User: What chemical problem does Rpo5, an RNA polymerase subunit from an unclassified Pyrobaculum, pose for a nanobody?
Target: MCLGVSRVSLGVKEAVVIPREEAKELLRRLRLRPWQLPWIRSSDPLAQAVGAKPGDVLKIVRESPTAGEFVTYRLVVPG
Starting nanobody: DVQLQASGGGSVQAGGSLRLSCVASQNTDDFLGIGWYRQVPGSQRERVALIPLLRITYAGSVEGRFTISRDNAKNSIYLQMNNLKPEDSAVYYCRAETLRIYWGQGTQVTVSS

This is the structural model for those sequences.
Amino acid sequence: MCLGVSRVSLGVKEAVVIPREEAKELLRRLRLRPWQLPWIRSSDPLAQAVGAKPGDVLKIVRESPTAGEFVTYRLVVPG
Amino acid sequence: DVQLQASGGGSVQAGGSLRLSCVASQNTDDFLGIGWYRQVPGSQRERVALIPLLRITYAGSVEGRFTISRDNAKNSIYLQMNNLKPEDSAVYYCRAETLRIYWGQGTQVTVSS
Repeated sequence: MCLGVSRVSLGVKEAVVIPREEAKELLRRLRLRPWQLPWIRSSDPLAQAVGAKPGDVLKIVRESPTAGEFVTYRLVVPG
Repeated sequence: DVQLQASGGGSVQAGGSLRLSCVASQNTDDFLGIGWYRQVPGSQRERVALIPLLRITYAGSVEGRFTISRDNAKNSIYLQMNNLKPEDSAVYYCRAETLRIYWGQGTQVTVSS
């Protein structure tokens, strides 16, 4: 069972919680601190679907007509 | 723009082996992820093997039989596929990831019983 197609989730191809060790290396390579990522609340349906917890980094693969497939990262926050 | 060229597919009898190659237009260390996916007609592409930033992961169905490797001097990754089964028949794709996803052309693997 994967995240179903909903009108709110249009364009989402894949979402996964990145292991903490890999999230640290990702942030190091991007030269970012965790709070500099865009946020997603742990109550968000997408975060719920993948079991994300506050402090996790969520990798989201999206598809758009203009950019093709692209990756965004979000910090999961309480709420 | 990233270019990926996959090769090495073919037909083989069950129990046999094949080695797939993927050559990228840039050093594979520059990607946030690179690996192999496969697709059977009528299904979505599924992950086979992936080299993320720190560790290699495999789909459960191929673990112990397939090995992904990287040769940075040749901008290449490889998939060694051993003990092939008919259910491994699929089109195999190389996929590279920056903040965008890039796909190579597919290479057909056919395993006959």

Expert: The site mixes charged and oily groups. A target helix sets L26 among E22, E25 and R29, while nearby strands present V71 and Y73 alongside K59 and E69. A binder must cover the nonpolar surface without stranding the charges. All structures and outcomes here are computed, not measured. Numbering is sequential along each chain, not an antibody scheme.

User: With the starting nanobody as the baseline, what does L99P in CDR3 do?

Expert: It gives a poorer predicted binder. Binder L99 lies against target Y73 and forms a backbone hydrogen bond with target V71. Proline lacks an amide hydrogen and may disrupt that pairing, though the variant has no reliable pose to inspect.

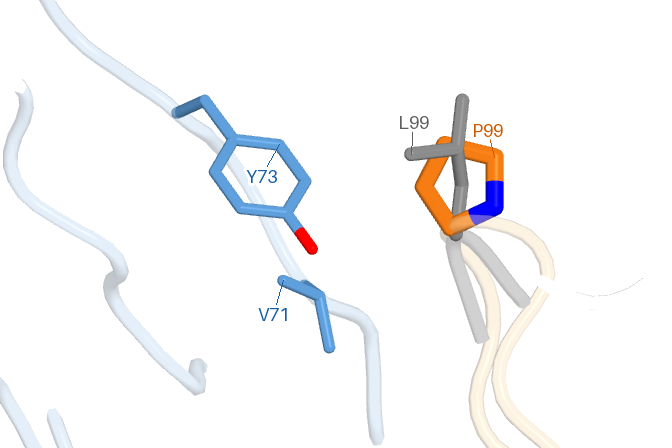
L99P beside target V71 and Y73, with the old side chain gray, the new one orange and target residues blue. Dashes in these pictures mark polar contacts in a single prediction; a bond that most other predictions lack is treated as absent in the text.

User: And L54I in CDR2?

Expert: Predicted binding is essentially unchanged, so leucine stays. Isoleucine still touches target E21 and E22, and losing contact with E25 seems to cost little.

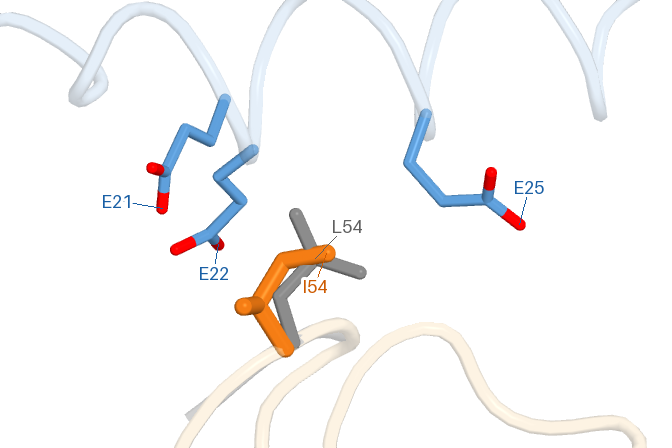
L54I with target E21, E22 and E25.

User: What about L53E+R100L, in CDR2 and CDR3?

Expert: The pair makes a poorer predicted binder, with no dependable pose. Binder L53 rests on target E25, L26 and R29, and binder R100 hydrogen-bonds to target A67's backbone. Either an acid near E25 or the loss of that bond could be responsible.

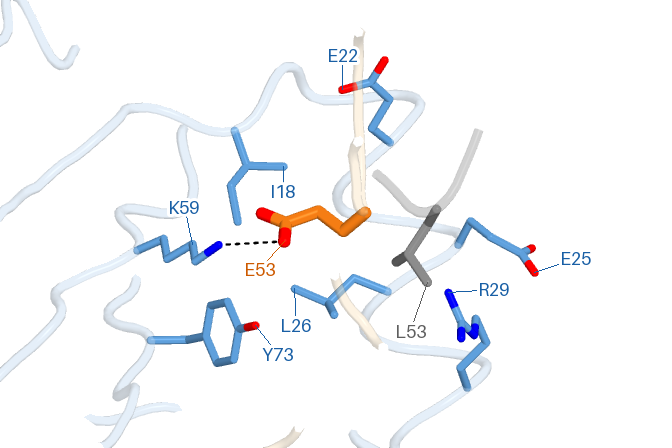
L53E with target residues including E22, E25, L26 and R29.

User: How does P52F in CDR2 fare?

Expert: It is a better predicted binder and becomes the baseline. Proline touches target E22, whereas phenylalanine reaches I18 and K59, plausibly covering more nonpolar surface. Binder E97 also gains a hydrogen bond to target Y73.

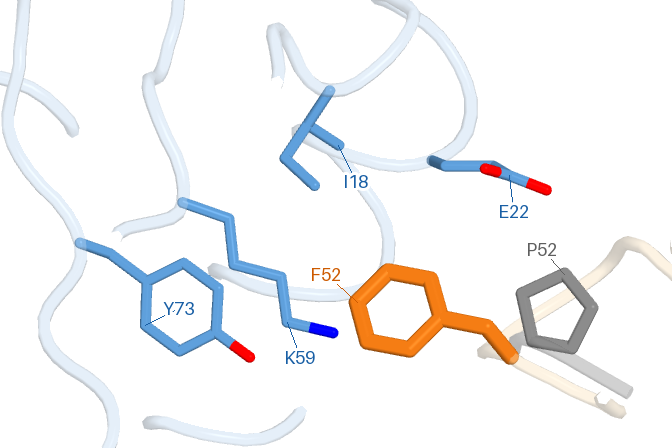
P52F with target I18, E22, K59 and Y73.

User: What happens with L99I?

Expert: The result is a poorer predicted binder. The backbone bond to target V71 survives, but the contact with Y73 disappears, suggesting that leucine's shape matters too.

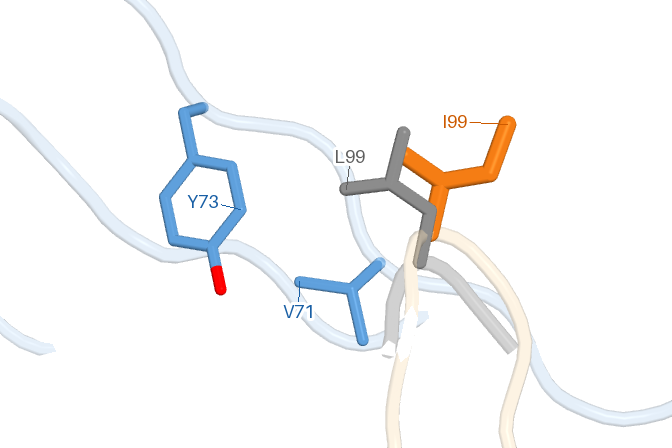
L99I with target V71 and Y73.

User: And F31L+R55W, in CDR1 and CDR2?

Expert: Together they give a better predicted binder, the new baseline. Binder position 31 keeps its backbone hydrogen bond to target R29. Position 55 trades a salt bridge with target E22 for broad contact with E21, E22 and E25. This variant alone cannot separate the two effects.

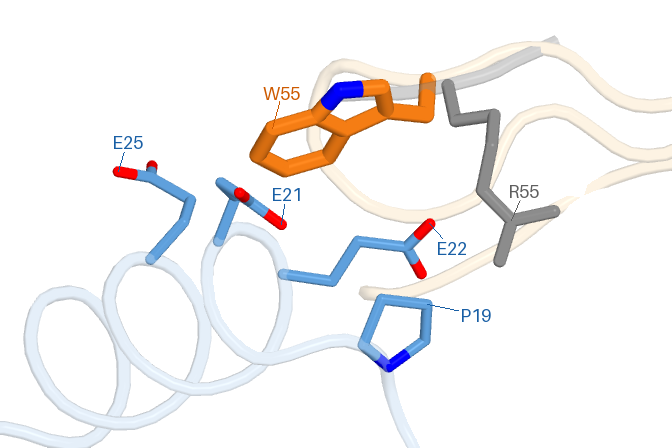
R55W with target P19, E21, E22 and E25.

User: What does L32V in CDR1 do?

Expert: It makes a much poorer predicted binder. Leucine spans target L26 and Y73, while the shorter valine touches L26 and L30. The pose shifts, and binder L54 and W55 leave target E25. The bridge from helix to strand appears important.

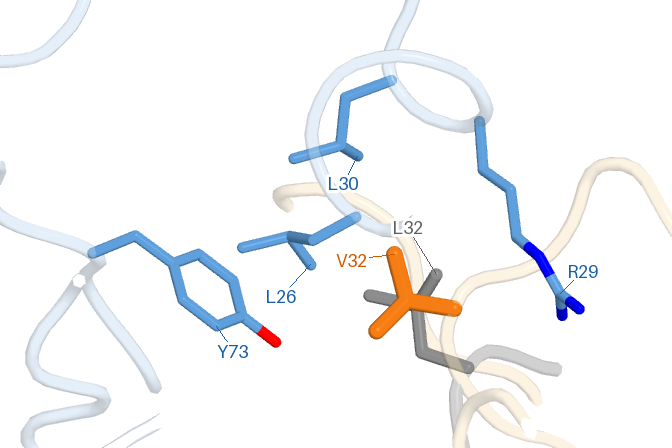
L32V with target L26, R29, L30 and Y73.

User: What about the reversal, L31F?

Expert: It is a comparable predicted binder, and L31 stays. Either residue bonds to target R29 through its backbone. This points to R55W as the source of the earlier pair's gain.

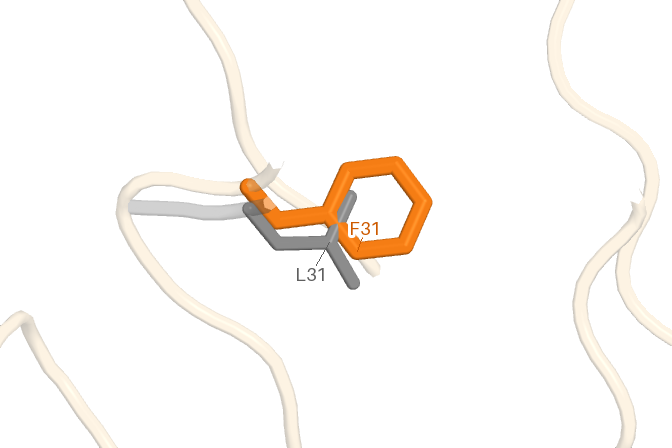
L31F, with no target residue close enough to draw.

User: And E97D in CDR3?

Expert: This variant is a poorer predicted binder. Aspartate keeps the salt bridge to target K59 but loses glutamate's contact with V71 and hydrogen bond to Y73. Reach seems to count as well as charge.

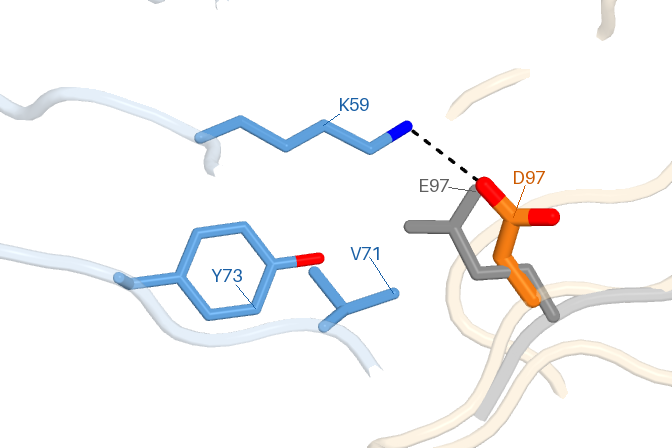
E97D with target K59, V71 and Y73.

User: How does L53W fare?

Expert: A far poorer predicted binder results, without a trustworthy pose. Leucine sits against target E25 and L26, where an indole may be too bulky.

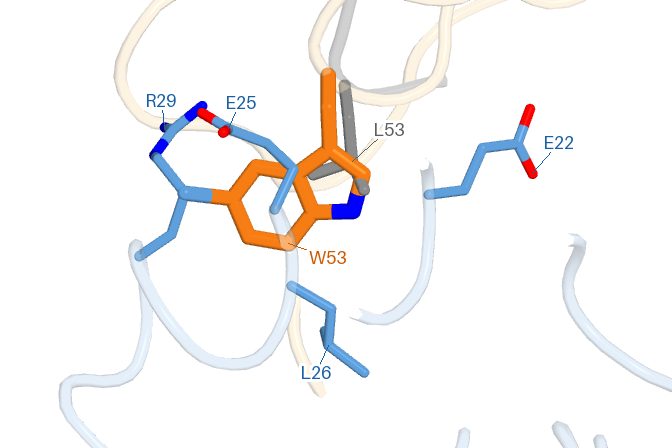
L53W with target E22, E25, L26 and R29.

User: And L53F?

Expert: It too is a much poorer predicted binder. The ring keeps leucine's contacts and adds target R29, while binder L54 loses target E25. Those contacts do not explain so large a drop, though a ring may fit the helix awkwardly.

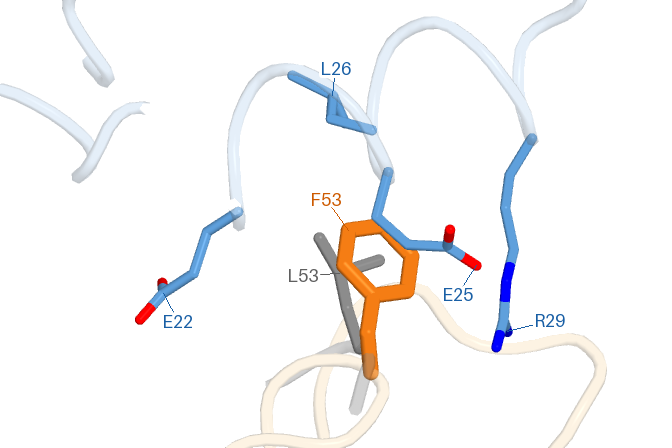
L53F with target E22, E25, L26 and R29.

User: What about L53Y?

Expert: Tyrosine also gives a far poorer predicted binder, with no reliable placement. All three aromatics suggest that the spot beside target E25 and L26 suits a compact side chain.

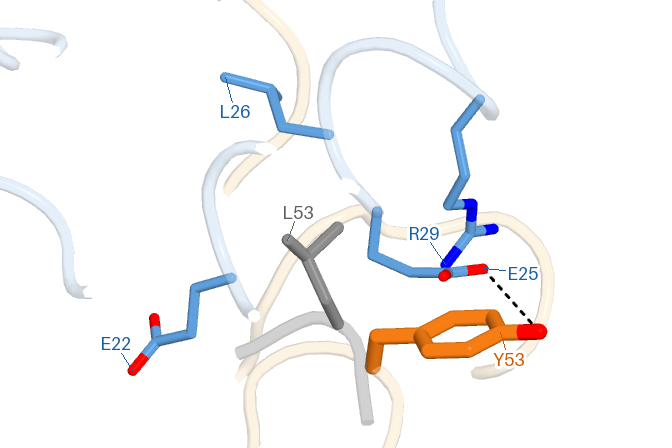
L53Y with target E22, E25, L26 and R29.

User: What does F52L do?

Expert: It yields a poorer predicted binder. In this baseline phenylalanine only grazes target E22, K59 and Y73, while leucine settles on I18. The cause is unclear, but binder L31 loses its bond to target R29, and binder W55 moves from target E21 and E25 to P19.

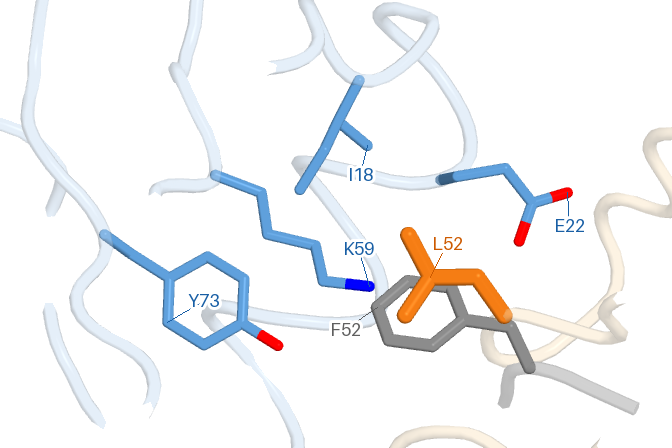
F52L with target I18, E22, K59 and Y73.

User: And L53D?

Expert: The variant is a much poorer predicted binder, and its pose is uncertain. Aspartate replaces oily contact with target L26 and probably brings repulsion from E22 and E25. Small size alone is apparently insufficient.

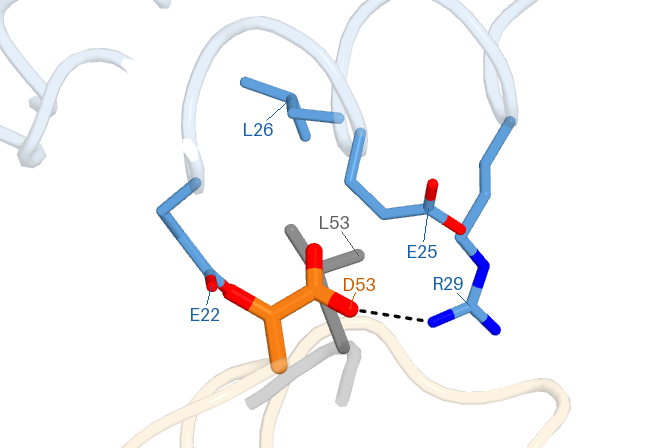
L53D with target E22, E25, L26 and R29.

User: How about L54T?

Expert: Threonine makes a better predicted binder and is carried forward. Where leucine leans on target E25, threonine hydrogen-bonds to E22 through both side chain and backbone. Isoleucine, also branched, brings no gain, so the hydroxyl likely matters. Binder F52 also closes on target I18 and K59, and binder W55 shifts to target P19.

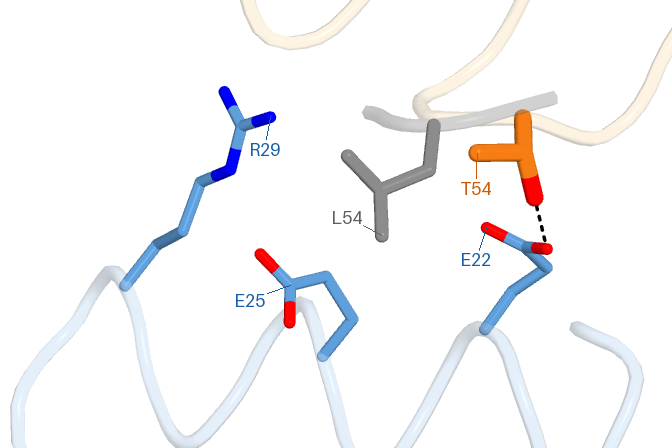
L54T with target E22, E25 and R29.

User: What does L32V do on this baseline?

Expert: It is again a poorer predicted binder, though by less. Valine keeps target L26 and gains L30 but loses R29 and Y73. Binder R70 also comes near the like-charged target R29. Losing target Y73 is common to both valine variants.

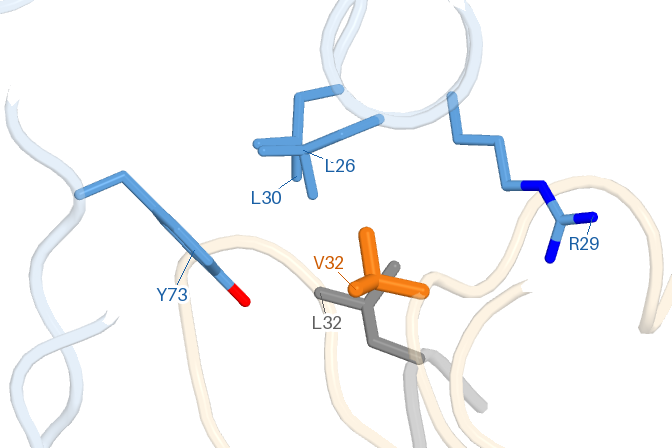
L32V with target L26, R29, L30 and Y73.

User: And L53I?

Expert: This is a better predicted binder and becomes the baseline. Isoleucine keeps target E25 and L26 and exchanges R29 for E22. Binder W55 gains target V16 and a backbone bond to E22, although binder T54's backbone bond and R100's bond to target A67 disappear. Still compact and nonpolar, isoleucine may seat the loop more snugly.

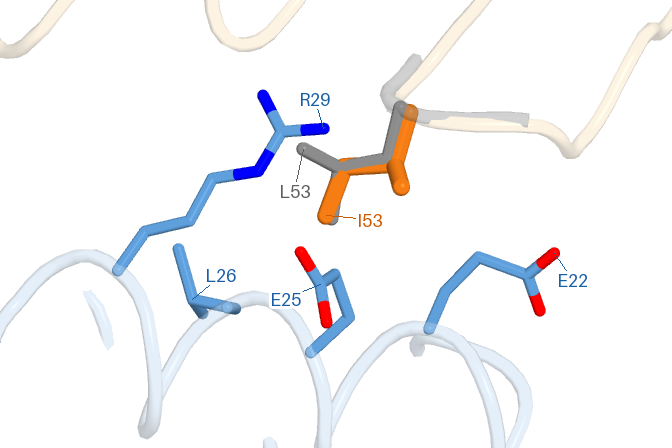
L53I with target E22, E25, L26 and R29.

User: What about L31H?

Expert: Histidine gives a poorer predicted binder, so leucine stays. Both only brush target R29, and the contacts do not explain the difference.

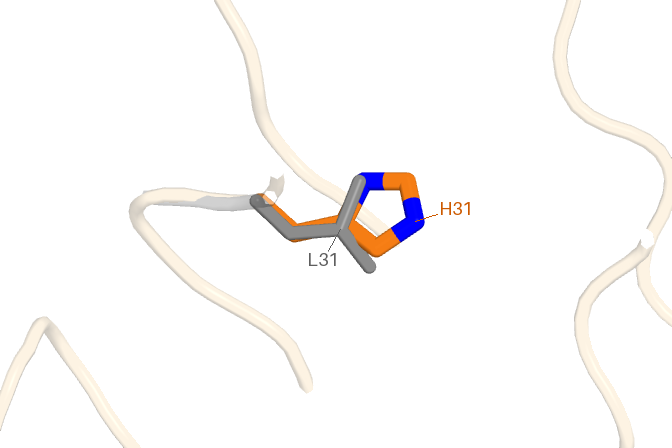
L31H, with no target residue close enough to draw.

User: Which design comes out best?

Expert: The one carrying F31L+P52F+L53I+L54T+R55W. It is a far better predicted binder than the start, with a confidently modelled interface.
Final nanobody: DVQLQASGGGSVQAGGSLRLSCVASQNTDDLLGIGWYRQVPGSQRERVALIFITWITYAGSVEGRFTISRDNAKNSIYLQMNNLKPEDSAVYYCRAETLRIYWGQGTQVTVSS

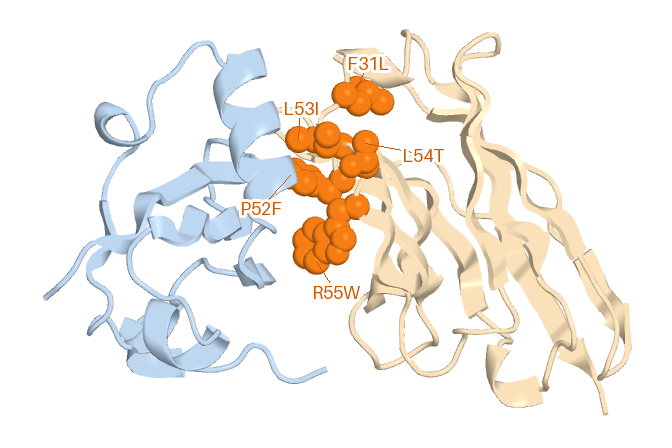
The final complex, with the target pale blue, the binder pale orange and the changed side chains as orange spheres.

User: What does this target want from a binder?

Expert: In CDR2, the predictions favor phenylalanine at 52 against target I18, K59 and Y73, and a compact aliphatic residue at 53, preferably isoleucine, against target L26. They favor threonine at 54 to hydrogen-bond with target E22, and tryptophan at 55 over target V16, P19 and E22.

Elsewhere they favor leucine at binder 32 and 99, both reaching target Y73, and glutamate at binder 97 opposite target K59. Binder L99 and I101 pair their backbones with target V71 and E69. Binder Y37 and R95 engage target E14, and binder W103 bonds to target E69, though no variant tests these three.

The predictions disfavor aromatics or acids at binder 53, shorter side chains at 32 and 97, leucine at 52, proline or isoleucine at 99, and histidine at 31.